User: The target is the bacterial Stage V sporulation protein G: MQVTSVKVTKISGKGSFKGYAEVVLDNCFVVENIRIFERDGRFMLAFPSRKTKGGKFINVAHPINNETREMITEAVKKCC

The starting design is an 85-residue minibinder: GKVGNLRDKAYDKIKKGVSKKTLKKLKKQAKKSEDPDFKLALNALIDAIEEGGKYFEEVLMATMNFYAQLHPKEAIKIFNIILNQ

Co-folded model of the target and the binder:
């Protein structure tokens, strides 16, 4: 599985929250609303989630192993 | 699970307010950490609490979910600091 496209939308402001990413996997599946955090050259991606009425966090789409998480992070980092 | 329940409760507590004493404890945890990703996420959380602003809830959710998924033992510690303020 490979990241085949990245779109970065940067926000203005201070702090480590830098904006949003959209990634396309294998030219056929998009993950939107990925949040980009950066500080001192370190990148962290927060994958889309939502809060239920009961106050629980639910992941919408996220990597389930470190290899995939790192691959997506590096692809996004290259576009920043 | 346990870390997820603590995260959910801590999130609601932060929205009600975080004391200066509790913020100081969180900053100390950020300085102590040798994990750069944990440190980045905790500093982002601290910044959101101090500054507020239009991305407050978004940053809060993102950082707290990151902890629960990737650093659950450390996350429990952070969430308990918040809950016990």
């Amino acid at each position: 599985m490979q990241v085949t496209s990245v779109k970065v939308t940067k926000i203005s402001g201070k702090g480590s929250f830098k904006g949003y990413a959209e990634v396309v996997l294998d030219n056929c599946f998009v993950v939107e609303n990925i949040r980009i955090f950066e500080r001192d050259g370190r990148f962290m991606l927060a994958f889309p989630s939502r809060k239920t009425k009961g106050g629980k966090f639910i992941n919408v789409a996220h990597p389930i192993n470190n290899e995939t998480r790192e691959m997506i992070t590096e692809a996004v980092k290259k576009c920043c | 699970g346990k870390v997820g329940n603590l995260r959910d409760k801590a999130y609601d507590k932060i929205k009600k307010g975080v004391s200066k004493k509790t913020l100081k404890k969180l900053k100390k945890q950020a300085k102590k950490s040798e994990d750069p990703d944990f440190k980045l996420a905790l500093n982002a959380l601290i910044d959101a609490i101090e500054e507020g602003g239009k991305y407050f809830e978004e940053v809060l959710m993102a950082t707290m979910n990151f902890y629960a998924q990737l650093h659950p033992k450390e996350a429990i510690k952070i969430f308990n600091i918040i809950l016990n303020q």

How does it sit on the target?

Reply: All structures and outcomes here are model predictions, not experimental findings. The binder lays three helices against a surface made mostly of strands. From helix 3, Leu40 nestles among target residues including Phe37, Arg39, Arg42 and Met44, while binder Asp37 pairs with that Arg42. Helix 4 also covers target Phe37, and its Glu58 bonds to target Tyr20 and Arg35. Binder Arg7 and Tyr11, in helix 1, join Met61 and Asn65 of helix 4 around target Phe57. This design is our first baseline.

User: What does A41M+N43A+M61R do?

Reply: The modelled interaction gets much weaker, with no reliable pose. In the baseline, binder Ala41 touches target Met44, binder Asn43 touches target Arg39, and binder Met61 lies against target Arg50, Lys51 and Phe57. Arginine beside two basic residues may be repelled, though any of the replacements could contribute.

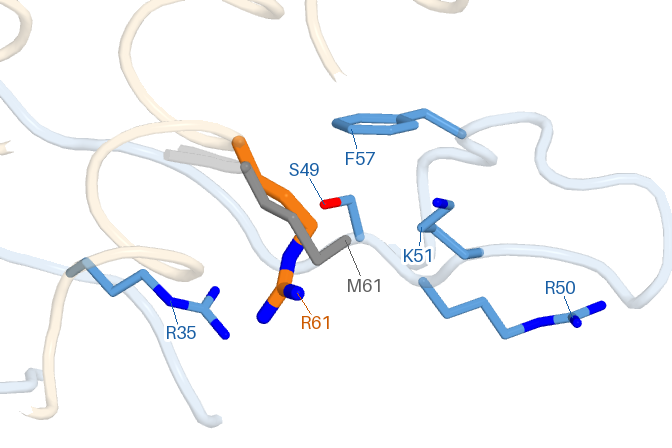
M61R near target Arg50, Lys51 and Phe57, with the old side chain gray, the new one orange and target residues blue. In every panel, a dashed line is a polar contact in that particular model; the text goes by what most predictions agree on, which may be fewer bonds.

User: How about L40E+E58L+L70M?

Reply: It is far inferior by the score, and its placement is uncertain. A charge replaces the well-packed binder Leu40, position 58 can no longer bond to target Tyr20 and Arg35, and the binder leucine touching target Arg69 changes too. Burying glutamate is plausibly costly, but its effect is not isolated.

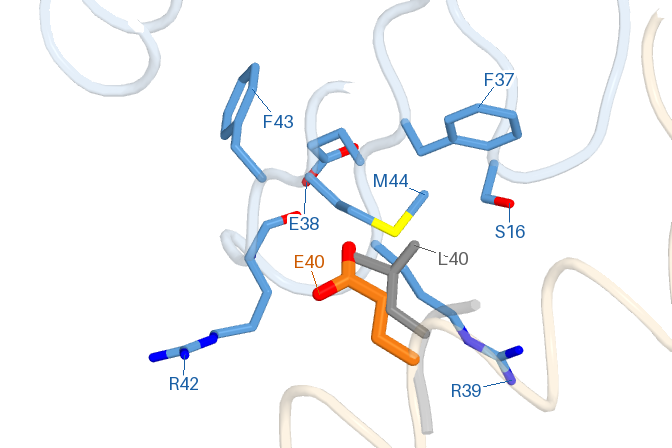
L40E, laid onto the earlier pose, with target Phe37, Arg39, Arg42 and Met44.

User: And N43H alone?

Reply: The score is essentially unchanged, so the baseline stays. Binder His43 rests against target Arg39 as asparagine does, suggesting that either polar side chain serves here.

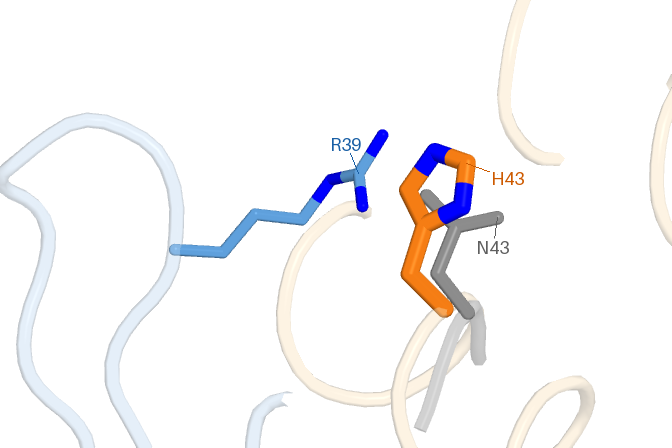
N43H beside target Arg39.

User: What happens with D8V?

Reply: The modelled interaction weakens, and no dependable pose emerges. Binder Asp8 lies against target Gly55 and Lys56. Valine probably suits this spot less because it has no negative charge to complement the lysine, and it is an indifferent helix former.

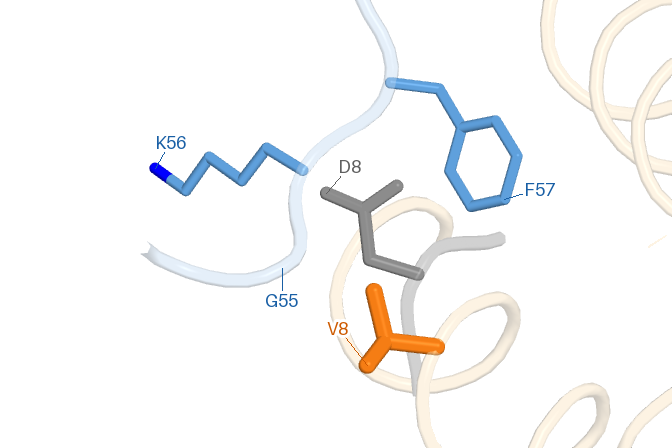
D8V with target Gly55, Lys56 and Phe57.

User: What about E58P+M61P+F66Y?

Reply: This design is far inferior by the score and cannot be placed with confidence. It replaces binder Glu58 and Met61, which both have several partners, and adds a hydroxyl to the ring touching target Met44. Proline cannot donate a backbone hydrogen bond, so two of them likely disrupt helix 4.

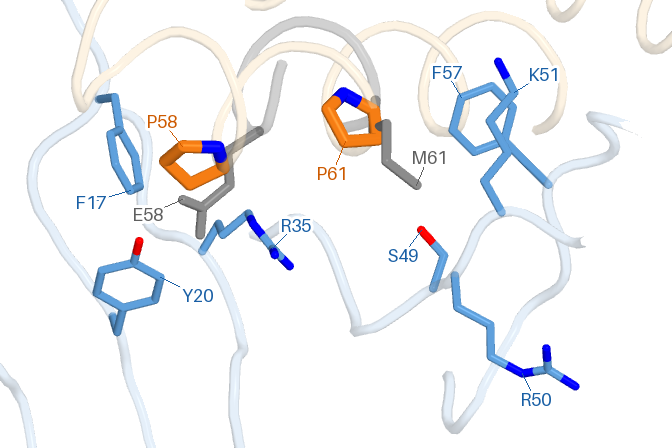
E58P+M61P with target Tyr20, Arg35, Lys51 and Phe57.

User: How does L40T fare?

Reply: The modelled interaction gets weaker. Binder Thr40 still reaches target Arg42 and Met44 but loses Phe37, Glu38, Arg39 and Phe43. Binder Ala41, Ala44 and Leu70 also lose contacts, although Phe66 picks up target Leu45. Threonine seems too short and polar to fill leucine's place.

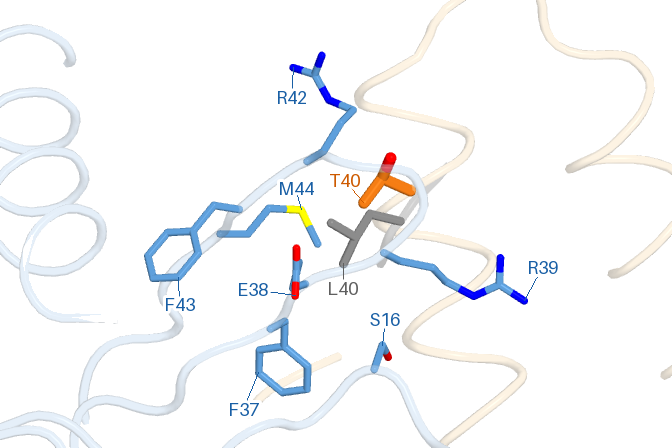
L40T with target Phe37, Arg39, Arg42 and Met44.

User: What comes of R7K+Y11F+D12E?

Reply: It is inferior by the score, with no trustworthy pose. In the baseline, binder Arg7 and Tyr11 lie on target Phe57, while binder Tyr11 and Asp12 engage target Lys51, the latter through a salt bridge. Each replacement is conservative, so exact shape may matter along helix 1, but none can be singled out.

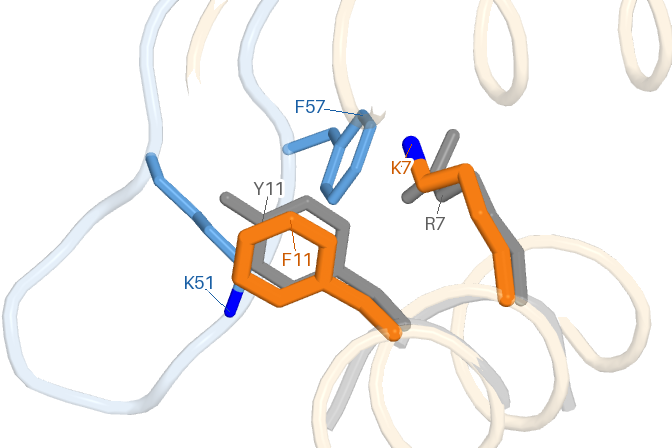
R7K+Y11F, laid onto the earlier pose, with target Lys51 and Phe57.

User: And N43H+F66Y+L70Q?

Reply: The modelled interaction gets stronger, making this the new baseline. Binder His43 and Tyr66 keep the contacts with target Arg39 and Met44, respectively. Binder Gln70 still touches target Arg69 and adds a hydrogen bond that leucine cannot make. Since N43H alone is neutral, the helix 4 replacements are the likelier source, though their shares are unknown.

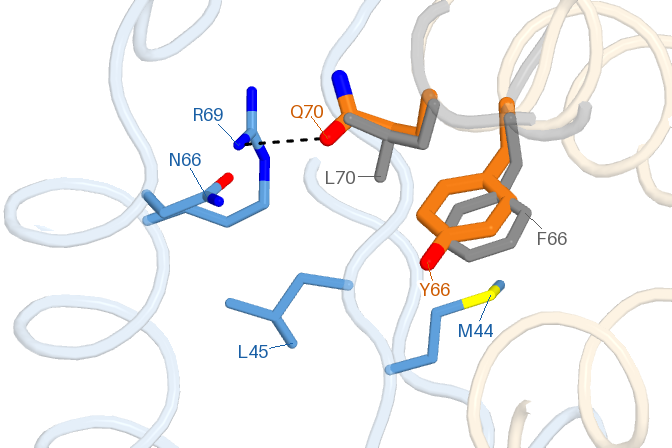
F66Y+L70Q with target Met44, Leu45, Asn66 and Arg69.

User: What does R7E+Y55F do?

Reply: Against the new baseline, the modelled interaction is weaker. Binder Glu7 still meets target Phe57, and the binder's loop residue Phe55 still meets target Ile11 and Phe17. However, binder Tyr11 and Met61 both lose target Lys51, and Met61 also loses target Arg50. The charge reversal may unsettle that cluster, though the missing hydroxyl could matter too.

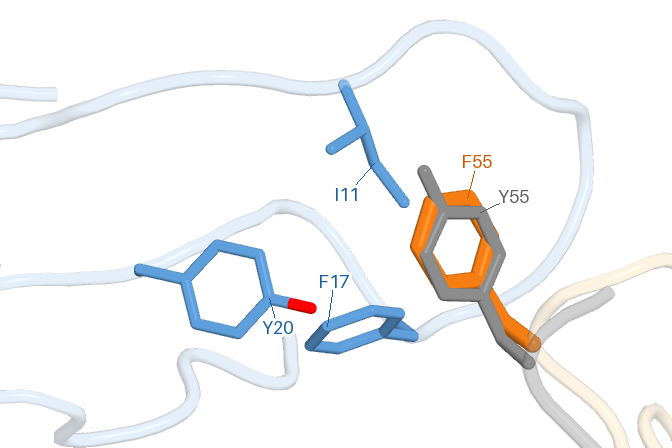
Y55F with target Ile11, Phe17 and Tyr20.

User: What about L26F?

Reply: This design is superior by the score and becomes the baseline. Neither side chain at this helix 2 position makes steady contact with the target. Elsewhere, binder Asp47 gains contact with target Gly15 and hydrogen bonds to target Ser16. The larger ring may adjust the binder's internal packing, an indirect effect at most.

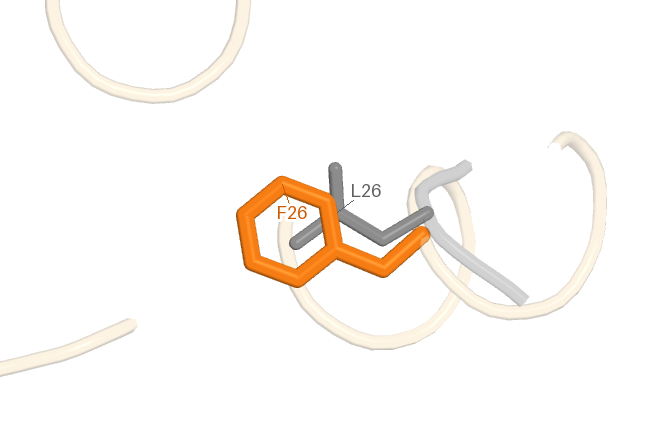
L26F, with no target residue close enough to be drawn.

User: How does R7Q+Y55D+A62G turn out?

Reply: The modelled interaction becomes much weaker. Binder Gln7 stays on target Phe57, but binder Asp55 keeps only target Phe17, losing Ile11. Binder Gly62 gives up target Phe37 and merely grazes Arg35 and Ala46, while binder Met61 loses target Lys51. Reduced hydrophobic cover and a flexible glycine within helix 4 are both plausible causes.

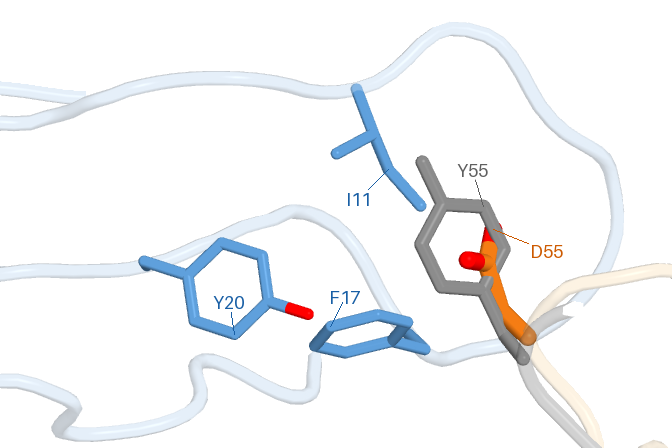
Y55D with target Ile11, Phe17 and Tyr20.

User: And E58V+A62S+M64L?

Reply: It is superior by the score, so all three carry forward. Binder Val58 gives up glutamate's bonds to target Tyr20 and Arg35, and instead lies against target Phe17 and Arg35. Binder Ser62 keeps target Phe37, and position 64 has no steady partner before or after. Some other contacts go, including binder Asp12's salt bridge to target Lys51. Compact nonpolar packing at 58 may compensate, but the gain belongs to the set.

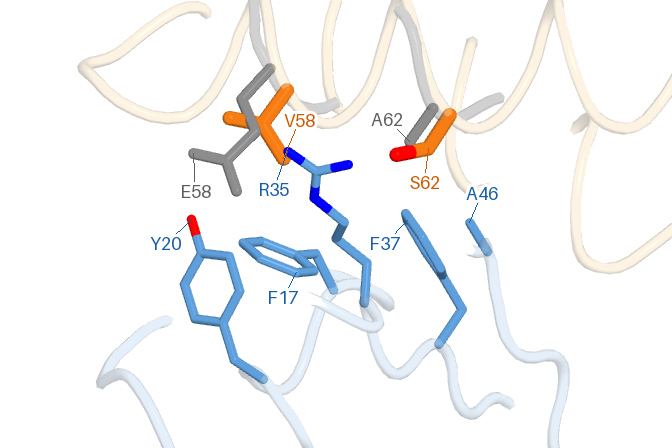
E58V+A62S with target Phe17, Tyr20, Arg35 and Phe37.

User: What happens with N5D+E51I?

Reply: The modelled interaction gets far weaker. Binder position 5 has no steady partner either way. Binder Ile51 touches target Lys14, whereas glutamate there makes no lasting contact. Binder Tyr55 loses target Ile11, although binder Asp12 and Asp47 regain contacts. Removing a negative charge near a lysine may be unfavorable.

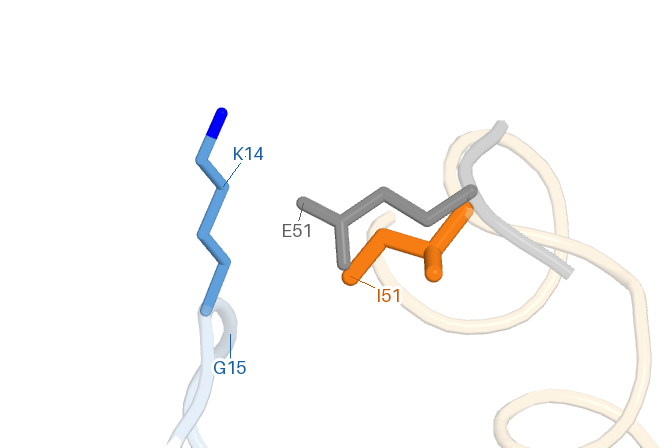
E51I with target Lys14 and Gly15.

User: How about G4D+E34K+E51I?

Reply: By the score, it is far inferior to the baseline. Binder positions 4 and 34 stay clear of the target, while binder Ile51 again meets target Lys14 and binder Tyr55 again loses target Ile11. The repeated pattern points to E51I, the shared replacement, without isolating it.

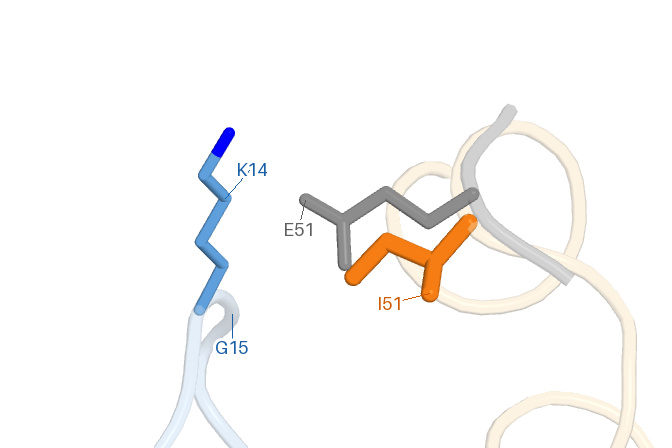
E51I in this combination, with target Lys14 and Gly15.

User: What does N5D+Y67M give?

Reply: A stronger modelled interaction, and a new baseline. Binder Asp5 forms a salt bridge with target Lys56, which neutral asparagine cannot do. Binder position 67 has no steady target contact either way. The bridge is an attractive explanation, though Met67 could help indirectly. The result also deepens the suspicion of E51I in the earlier pairing with N5D.

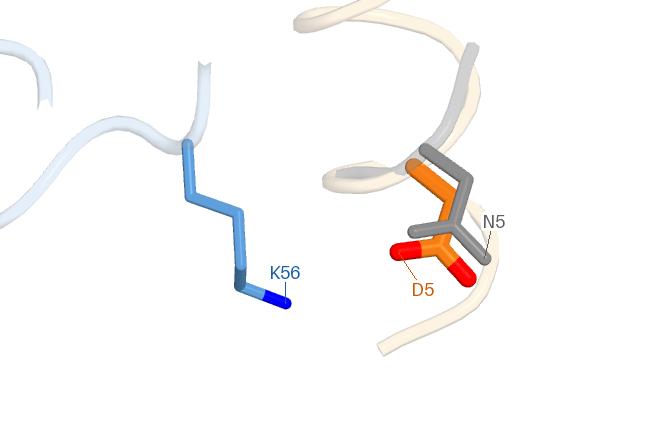
N5D beside target Lys56.

User: And L40Q?

Reply: This one is inferior by the score. Binder Gln40 hydrogen bonds to the backbone of target Phe37 and Arg42 and still touches Arg39 and Arg42, but leucine's packing against target Phe37, Phe43 and Met44 disappears. As with threonine, a polar side chain appears to be a poor trade for hydrophobic fit.

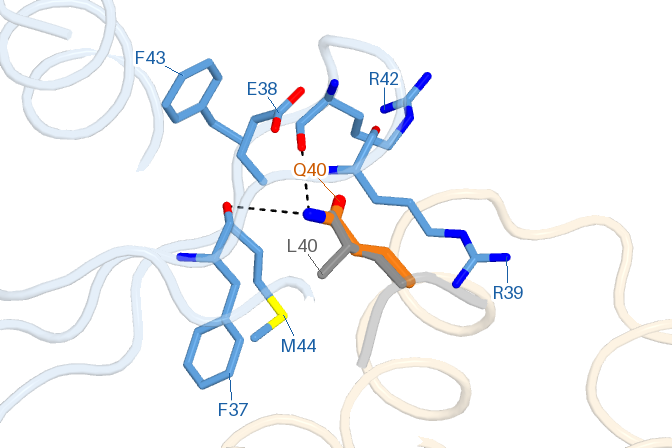
L40Q with target Phe37, Arg42, Phe43 and Met44.

User: What about Y55K+N65Q?

Reply: The modelled interaction weakens, so the baseline holds. Binder Lys55 keeps target Ile11 and Phe17 and adds a hydrogen bond to the backbone of target Ser12. Binder Gln65, like asparagine, touches target Phe57 and bonds to target Asn59. These contacts do not explain the decline.

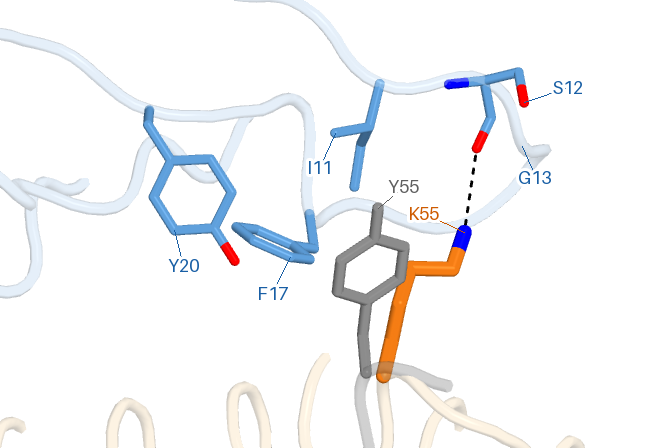
Y55K with target Ile11, Ser12 and Phe17.

User: Which design is best overall?

Reply: The one carrying N5D+L26F+N43H+E58V+A62S+M64L+F66Y+Y67M+L70Q. It is far superior to the start by the score, and its interface is predicted with confidence.

Its sequence is: GKVGDLRDKAYDKIKKGVSKKTLKKFKKQAKKSEDPDFKLALHALIDAIEEGGKYFEVVLMSTLNYMAQQHPKEAIKIFNIILNQ

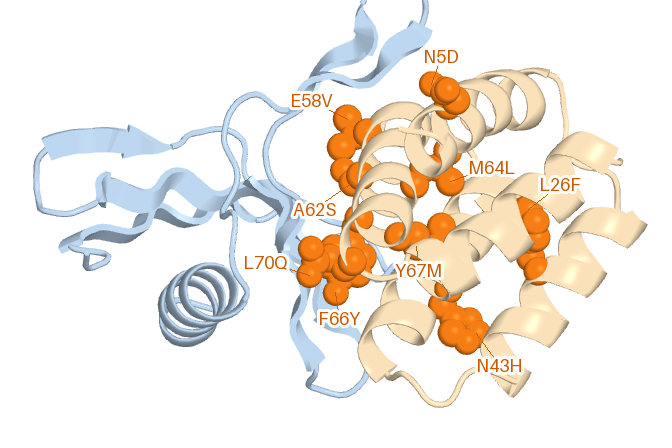
The final complex, with the target pale blue, the binder pale orange and side chains that differ from the start as orange spheres.

User: So what does this target want from a binder?

Reply: The predictions favor a hydrophobic center, with binder Leu40 against target Phe37, Phe43 and Met44, and binder Ala44, Val59, Ser62 and Thr63 also covering that Phe37. They favor keeping binder Tyr55 on target Ile11 and Phe17, with a compact valine at 58 nearby. Around target Phe57, binder Arg7, Tyr11, Met61 and Asn65 are best retained, although their replacements appear only in combinations.

At the basic rim, the predictions favor acidic or hydrogen-bonding partners: binder Asp5 and Asp8 by target Lys56, binder Asp37 by target Arg42, and binder Gln70 by target Arg69. They argue against polar residues at binder position 40 and valine at 8 and, less directly, against isoleucine at 51, arginine at 61, and proline or glycine in helix 4.